A nanobody against the molybdopterin synthase sulfur carrier subunit

The most distinctive residue of the site was a phenylalanine in the target's C-terminal tail, set between a pair of prolines and the closing Ala-Gly-Gly. The target was the sulfur carrier subunit of molybdopterin synthase from Actinomycetota, and the binder was a 121-residue nanobody. All structures and binding effects reported here were computed, and none was measured.

Target sequence: MTHGPTVAETPRTDPVPTVGTVTVRYFAAAAEAAGCDTESLPGGTAADLVAEMTRRHGAALAEVLTRCSLLAAGTRVEGDDEVPDGGTLDVLPPFAGG

Starting nanobody: QVQLQESGGGLVQAGGSLRLSCAASRSLGDYYIVNWYRQPPGMQRELVATIFFDDGPKYADSVKGRFTISRDRARNTVYLQMNSLKPEDTGVYYCNAIVYEFGSTGPESYWGQGTQVTVSS

The two are predicted to dock like this:
């Protein structure tokens, strides 16, 4: 149930989840499985981001992710490695589809 | 192994232009991505532009319309044309190549050593 309108407020302010500040870019099979090329996620560890991607996009993406390299601003990350807010995370399957 | 060398940085007045080059020590094949990042003084590096192997280039909002990334595969070089430069564009510019090597299970990431861009007001 979305936030209902109130008589005290002129514009409606939806409580959009505070935008994640990590810009995720999905490549090739990962983009196909996610159904999008890019999205914003909250910052956290690589493991946190994998969990959030799985929650949003389900088993199809989760399966592809098991084979992907994760690069935070060009640096490989995994597990407890931090991906700070304001950064970029590239989700790169093992083959580029060529 | 791949070595990347940036060049073309320097001191330029606001409103001016510079063209950065990122030259690879060998051909990167058909399937590679090049990012340009910049690191302003005292700040984290930030993504500026990306050229893909099968999609159009992408730019940070702060540089859209002013910067253009391009590729010369024959010279193993990627360029960043920077027009209408502002003091906020000051920083060390790094190229980063993400390369799918033949026979590899995943991409490899390579970095240049950076080139300084200073835009005076």
């Amino acid at each position: 149930m979305t936030h209902g309108p109130t008589v005290a407020e002129t514009p409606r302010t939806d409580p959009v989840p505070t935008v994640g500040t990590v810009t995720v870019r999905y490549f090739a099979a990962a983009a196909e499985a996610a159904g999008c090329d890019t999205e914003s996620l909250p910052g956290g560890t690589a493991a946190d981001l994998v969990a959030e991607m799985t929650r949003r996009h389900g088993a199809a993406l989760a399966e592809v992710l098991t084979r992907c390299s994760l690069l935070a601003a060009g640096t490989r990350v995994e597990g407890d490695d931090e991906v700070p807010d304001g950064g970029t995370l590239d989700v790169l399957p093992p083959f580029a589809g060529g | 192994q791949v070595q990347l060398q940036e060049s073309g940085g320097g001191l330029v007045q606001a409103g001016g232009s510079l063209r950065l080059s990122c030259a690879a020590s060998r051909s990167l094949g058909d399937y590679y991505i090049v990012n340009w990042y910049r690191q302003p003084p005292g700040m984290q590096r930030e993504l500026v532009a990306t050229i893909f192997f099968d999609d159009g280039p992408k730019y940070a909002d702060s540089v859209k319309g002013r910067f253009t990334i391009s590729r010369d595969r024959a010279r193993n070089t990627v360029y960043l044309q920077m027009n209408s430069l502002k003091p906020e564009d000051t920083g060390v510019y790094y190229c980063n190549a993400i390369v799918y090597e033949f026979g590899s299970t995943g991409p490899e990431s390579y970095w240049g050593q950076g080139t300084q861009v200073t835009v005076s007001s």

Residues are numbered sequentially along each chain, without an antibody numbering scheme. In the starting model, the binder's Asn35 and Thr50 hydrogen-bonded to target Arg25, and its Ile33 and Phe52 lay against target Phe27. From CDR3, Ile98 and Pro107 covered target Leu71, Leu92 and Ser69 between them, Ser109 bonded to the backbone of target Gly74, and Tyr100 ran along the tail. This design served as the current lead until another surpassed it.

Per the model, Ser109→Ala, the first step, probably impaired recognition of the target. The serine had hydrogen-bonded to the backbone of target Gly74, and the variant could not be placed reliably. Alanine lacks only the hydroxyl, which suggests that this bond helped to seat CDR3. The mutation was dropped.

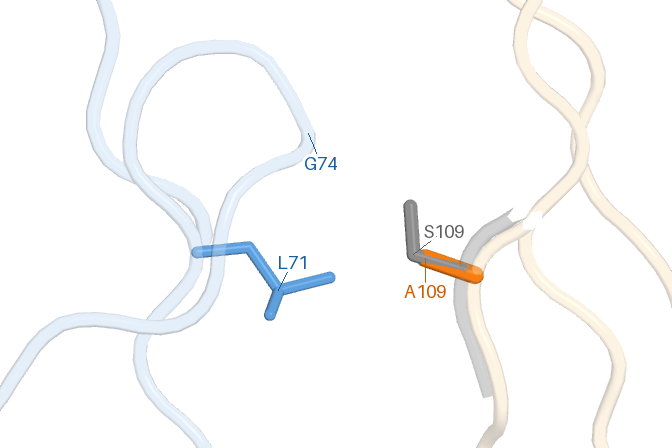
Ser109→Ala overlaid on the earlier pose near target Leu71 and Gly74, with the old side chain in gray, the new one in orange and target residues in blue. These views use one predicted model apiece and draw its polar contacts as dashes; the text follows the consensus of the predictions, so the two can differ.

Carrying Thr105→Asp + Pro107→Leu + Ser109→Asn, the binder was predicted to bind far worse than the current lead. Thr105 had only grazed target Pro94, but Pro107 had rested on target Ser69 and Leu92, with a backbone hydrogen bond to Arg76, and Ser109 had held target Gly74. No dependable complex emerged. Losing the serine again may have contributed, although the three effects could not be separated.

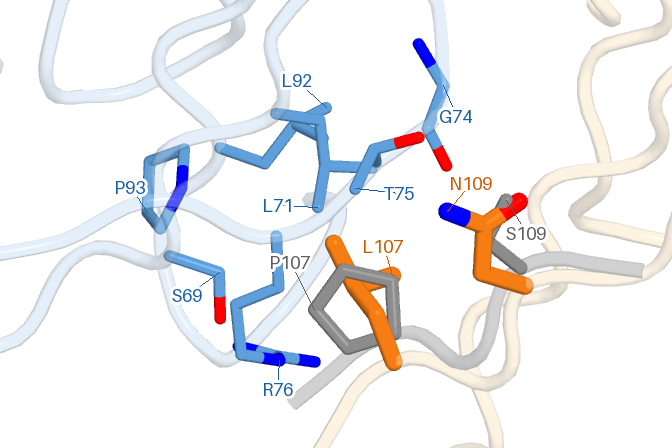
Pro107→Leu and Ser109→Asn overlaid on the earlier pose near target Ser69, Gly74, Arg76 and Leu92.

With Pro107→Asn present, the binder's grip on the target was expected to stay about the same. The pose changed, however: Asn107 merely brushed target Phe95, in place of the proline's contacts with Ser69, Leu92 and Arg76. Proline thus appeared to favor the original arrangement without being essential to predicted binding. The current lead was kept.

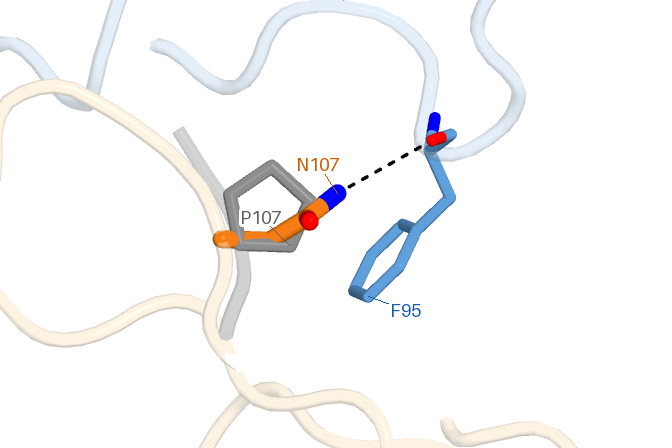
Pro107→Asn near target Phe95, with the old binder overlaid on the new pose.

The Ile33→Met + Ser104→Ala substitutions enhanced predicted affinity, and this variant became the current lead. The flexible, nonpolar Met33 lay against target Phe27 as isoleucine had, and position 104 made no steady contact before or after. Elsewhere, the binder's Tyr31 gained target Phe95, while its Phe53 and Tyr100 lost target Ala96. The tail may have settled differently, but the contacts did not show which mutation helped.

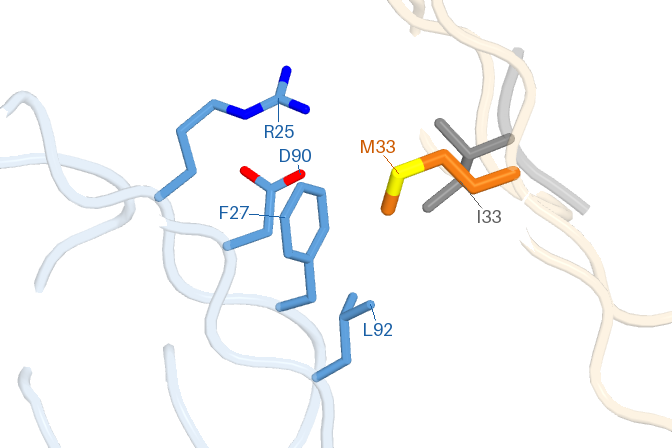
Ile33→Met beside target Arg25, Phe27, Asp90 and Leu92.

In silico, Tyr31→Met + Ile98→Gln + Pro107→Glu lowered affinity for the target. The binder adopted another pose, and Met31 did not keep the tyrosine's contact with target Phe95. Gln98 and Glu107 both met that phenylalanine instead, and Glu107 bonded to the backbone of target Ala96. These tail contacts apparently did not make up for leaving target Leu71, Ser69 and Arg76, and the variant was set aside.

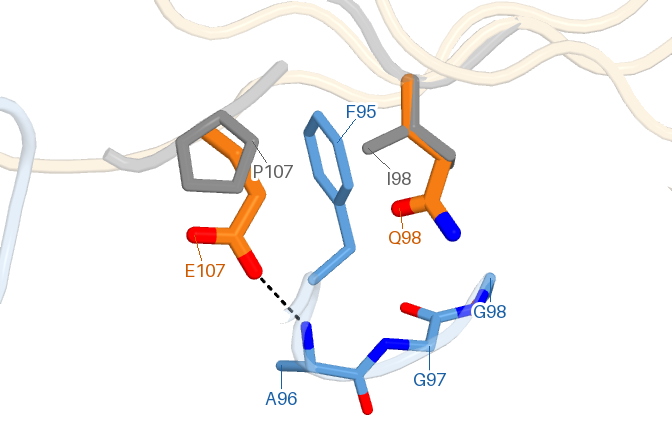
Pro107→Glu and Ile98→Gln near target Phe95 through Gly98, with the old binder overlaid on the new pose.

When Asn96→Ser + Tyr100→Gln was assessed, the binder underperformed the current lead in the prediction. Position 96 gave up only a marginal contact with target Gly74. Gln100 still reached target Phe95 but lost the tyrosine's contact with Pro94 and its hydrogen bond to the Pro93 backbone, while the binder's Pro107 lost its bond to target Arg76. New contacts from the binder's Tyr31, Phe52 and Lys58, to target Gly97, Phe95 and Phe27 respectively, did not compensate. Aromatic rings stack well against proline, so the missing tyrosine was a plausible cause.

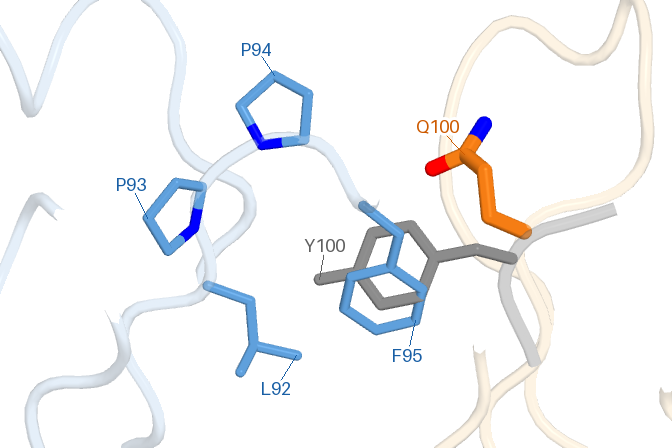
Tyr100→Gln beside target Leu92, Pro93, Pro94 and Phe95.

According to the model, Tyr100→Leu + Gly106→Leu probably impaired recognition severely. The variant had no well-defined position on the target. Gly106 had been at the fringe of target Arg76, whereas Tyr100 had gripped the tail from Pro93 to Phe95. Leucine offers neither a ring nor a hydroxyl there, which may explain the loss, although a cost at position 106 could not be excluded.

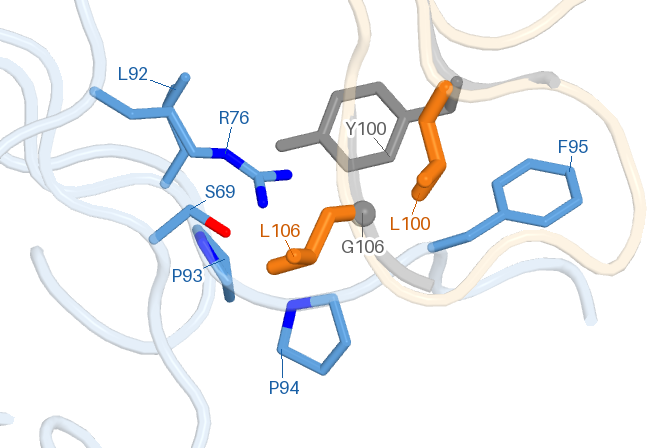
Tyr100→Leu and Gly106→Leu overlaid on the earlier pose near target Ser69, Arg76 and Pro93 through Phe95.

Carrying Thr50→Ile, the binder was predicted to bind far worse than the current lead. Threonine had both lain against target Arg25 and hydrogen-bonded to it, and without it the complex became uncertain. Isoleucine keeps the branched shape but is larger and has no hydroxyl, so it probably crowded the arginine or left it short of a polar partner. Thr50 was retained.

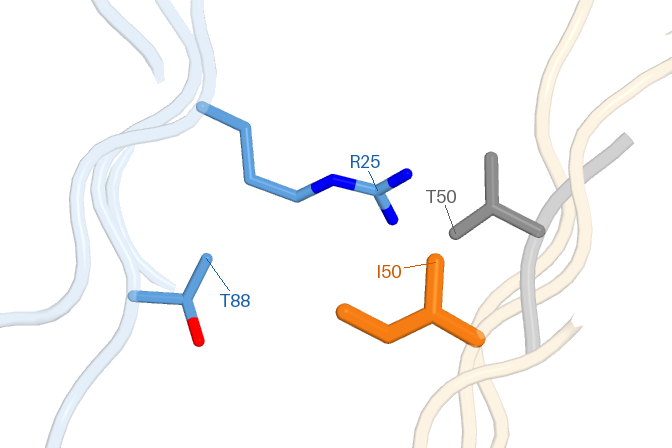
Thr50→Ile beside target Arg25 and Thr88.

With Met33→Asn + Phe102→Tyr in place, the binder's hold was expected to loosen greatly. Met33 had covered target Phe27, while Phe102 had no steady partner, and no reliable pose was found for the variant. A short polar amide is a poor match for an aromatic ring, which made position 33 the likelier cause, though it was not tested alone.

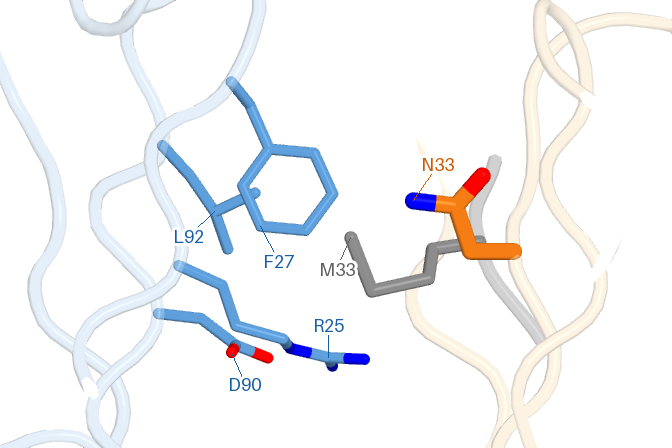
Met33→Asn beside target Arg25, Phe27, Asp90 and Leu92.

The Tyr31→Val + Tyr100→Asn substitutions reduced predicted affinity. Both tyrosines had contacted target Phe95, and Tyr100 had also engaged Pro93 and Pro94. The variant's placement was uncertain, perhaps because two shorter side chains left the tail with too little support. Neither mutation was kept.

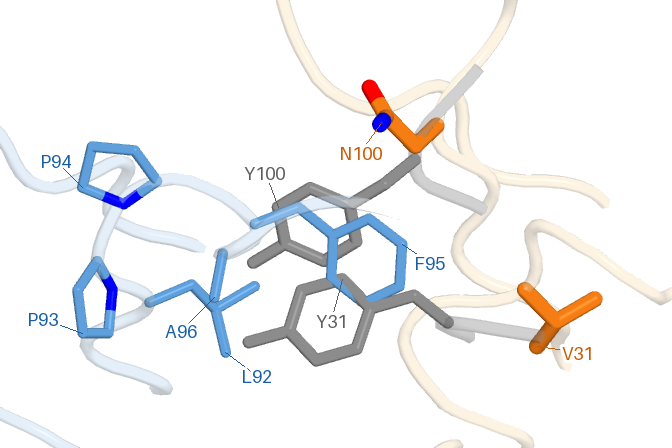
Tyr100→Asn and Tyr31→Val beside target Leu92 through Ala96.

In silico, Asn96→Val + Ile98→Asn + Ser109→Ile lowered affinity for the target. The pose changed, Val96 and Ile109 found no steady partners, and Asn98 met target Phe95 where isoleucine had met Leu71. Losing both the nonpolar contact at position 98 and the serine's bond to target Gly74 plausibly released CDR3 from this patch. The current lead stood.

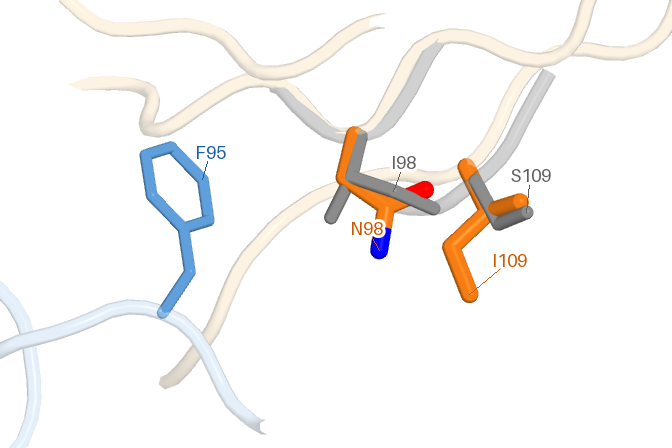
Ile98→Asn and Ser109→Ile near target Phe95, with the old binder overlaid on the new pose.

When Tyr31→Ile + Met33→Ile + Ile98→Tyr was assessed, the binder was predicted to outperform the current lead, and it took over that role. Ile31 kept the contact with target Phe95, and Ile33, restoring the starting residue, kept target Phe27. Tyr98 spread from target Leu71 onto Gly74, Asp90 and Leu92, and hydrogen-bonded to Asp90 and the Gly74 backbone. The binder's Phe53 also gained target Phe95, while Thr50 lost its close packing with target Arg25 but kept the hydrogen bond. A ring with a polar tip suits leucines bordered by an aspartate, so Tyr98 may have supplied the gain, but no variant isolated it.

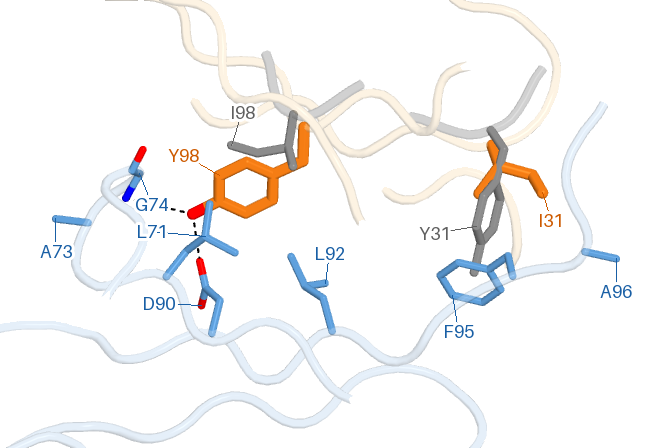
Ile98→Tyr and Tyr31→Ile beside target Leu71, Gly74, Asp90, Leu92 and Phe95.

Per the model, Ile31→Arg + Thr50→Glu + Pro107→Glu probably impaired recognition severely. The old residues had contacted target Phe95, Arg25 and the patch of Ser69, Arg76 and Leu92, respectively, and the variant could not be positioned with confidence. Glutamates near target arginines might seem attractive, but salt bridges need suitable geometry, and burying charge is costly. No single mutation could be blamed, and all were dropped.

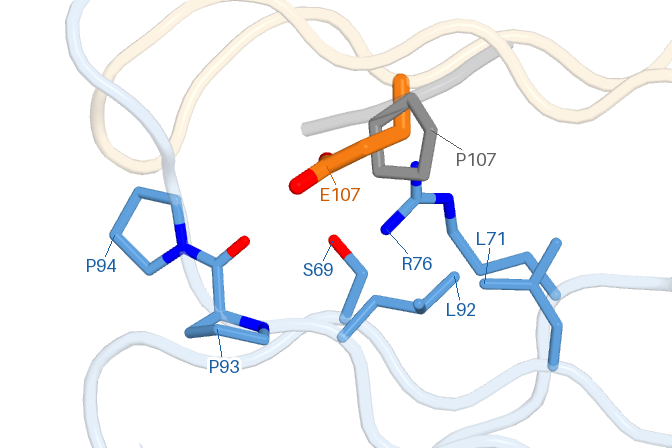
Pro107→Glu overlaid on the earlier pose near target Ser69, Arg76 and Leu92.

Carrying Tyr98→Gly + Pro107→Thr, the binder was predicted to bind far worse than the current lead. It took a different pose, in which position 98 only skimmed target Phe95 and Thr107 lay against it. The tyrosine's contacts around target Leu71 and Asp90 were gone, as were the proline's around Arg76. Since an earlier replacement of Pro107 alone had been neutral, removing the tyrosine was the likelier cause.

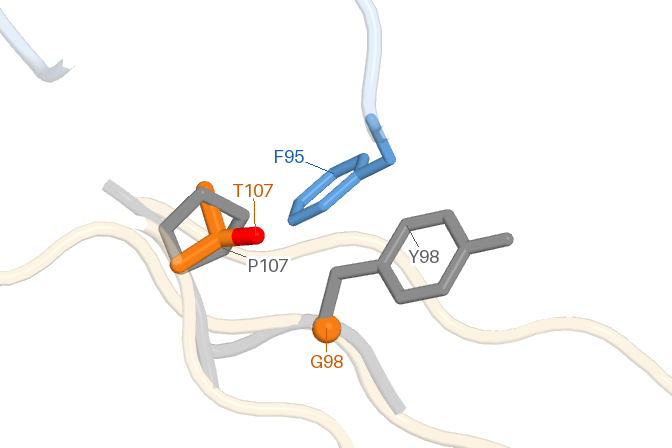
Tyr98→Gly and Pro107→Thr near target Phe95, with the old binder overlaid on the new pose.

With Asn35→Pro + Tyr100→Phe + Phe102→Leu present, the binder's hold was expected to loosen greatly. Asn35 had bonded to target Arg25, Tyr100 to the target's Pro93 backbone, and Phe102 had by then come to rest on target Gly97 and Gly98. No trustworthy pose remained. Neither proline nor phenylalanine can make those side-chain bonds, and proline may also have disturbed the nanobody's strand, so the result did not isolate the value of the Tyr100 hydroxyl.

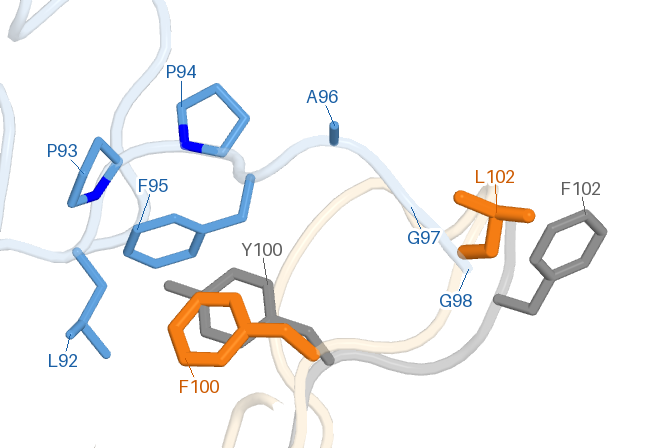
Tyr100→Phe and Phe102→Leu overlaid on the earlier pose along target Leu92 through Gly98.

The Gly106→Ile substitution enhanced predicted affinity and was adopted. Like glycine, isoleucine made only glancing contact with target Ser69 and Arg76. New backbone-to-backbone hydrogen bonds appeared elsewhere, joining the binder's Asp30, Ala104 and Thr105 to target Gly98, Gly97 and Phe95, respectively. The branched residue may have restricted CDR3 to a shape that pairs with the tail. Leucine here had been part of a much poorer variant, but that one also lacked Tyr100.

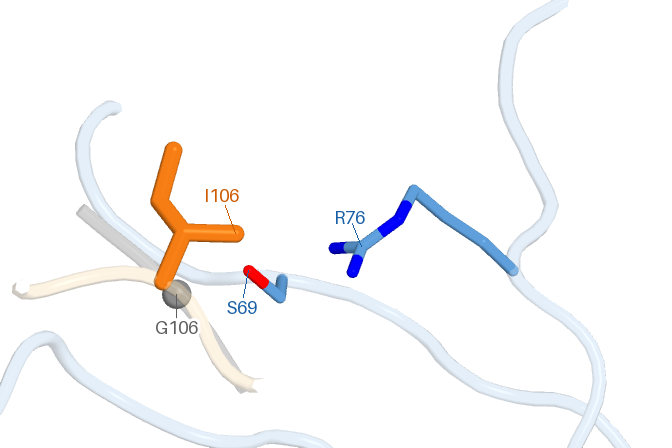
Gly106→Ile beside target Ser69 and Arg76.

This design was the best overall. It differed from the start by Tyr31→Ile + Ile98→Tyr + Ser104→Ala + Gly106→Ile, was predicted to bind far better, and had a confidently modelled interface.

Final nanobody: QVQLQESGGGLVQAGGSLRLSCAASRSLGDIYIVNWYRQPPGMQRELVATIFFDDGPKYADSVKGRFTISRDRARNTVYLQMNSLKPEDTGVYYCNAYVYEFGATIPESYWGQGTQVTVSS

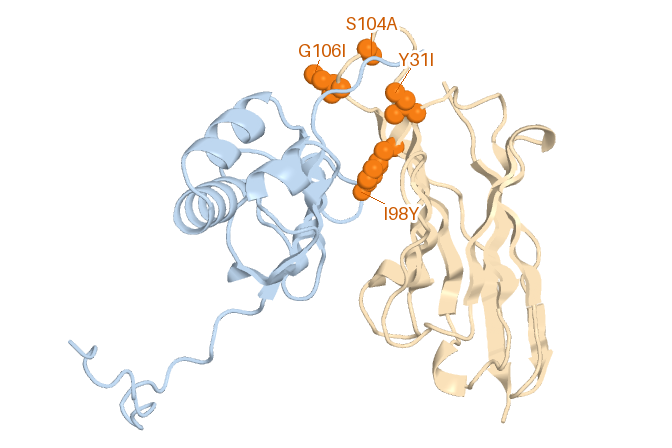
The final complex, with the target in pale blue, the binder in pale orange and side chains that differ from the start as orange spheres.

Overall, the predictions favored a binder that held both the target's folded body and its tail. On the body, they favored small polar partners for target Arg25 (binder Asn35 and Thr50), nonpolar cover for target Phe27 (Ile or Met at binder position 33, with Phe52), and a tyrosine at binder position 98 spanning target Leu71, Leu92 and Asp90. Binder Ser109 supplied a hydroxyl to target Gly74, and Pro107 accompanied the preferred pose. Along the tail, they favored binder Tyr100 against target Pro93 to Phe95, a nonpolar or aromatic residue at binder position 31, and backbone pairing by CDR3, apparently aided by Ile106.

The clearest changes to avoid were Thr50→Ile and Ser109→Ala, each of which removed a hydroxyl and weakened predicted binding by itself. Evidence from combined mutations also argued against replacing Tyr100, putting short polar residues at position 33 or 98, and adding charges within the interface. Poses that traded the target's Leu71 patch for contacts with Phe95 never improved on the current lead.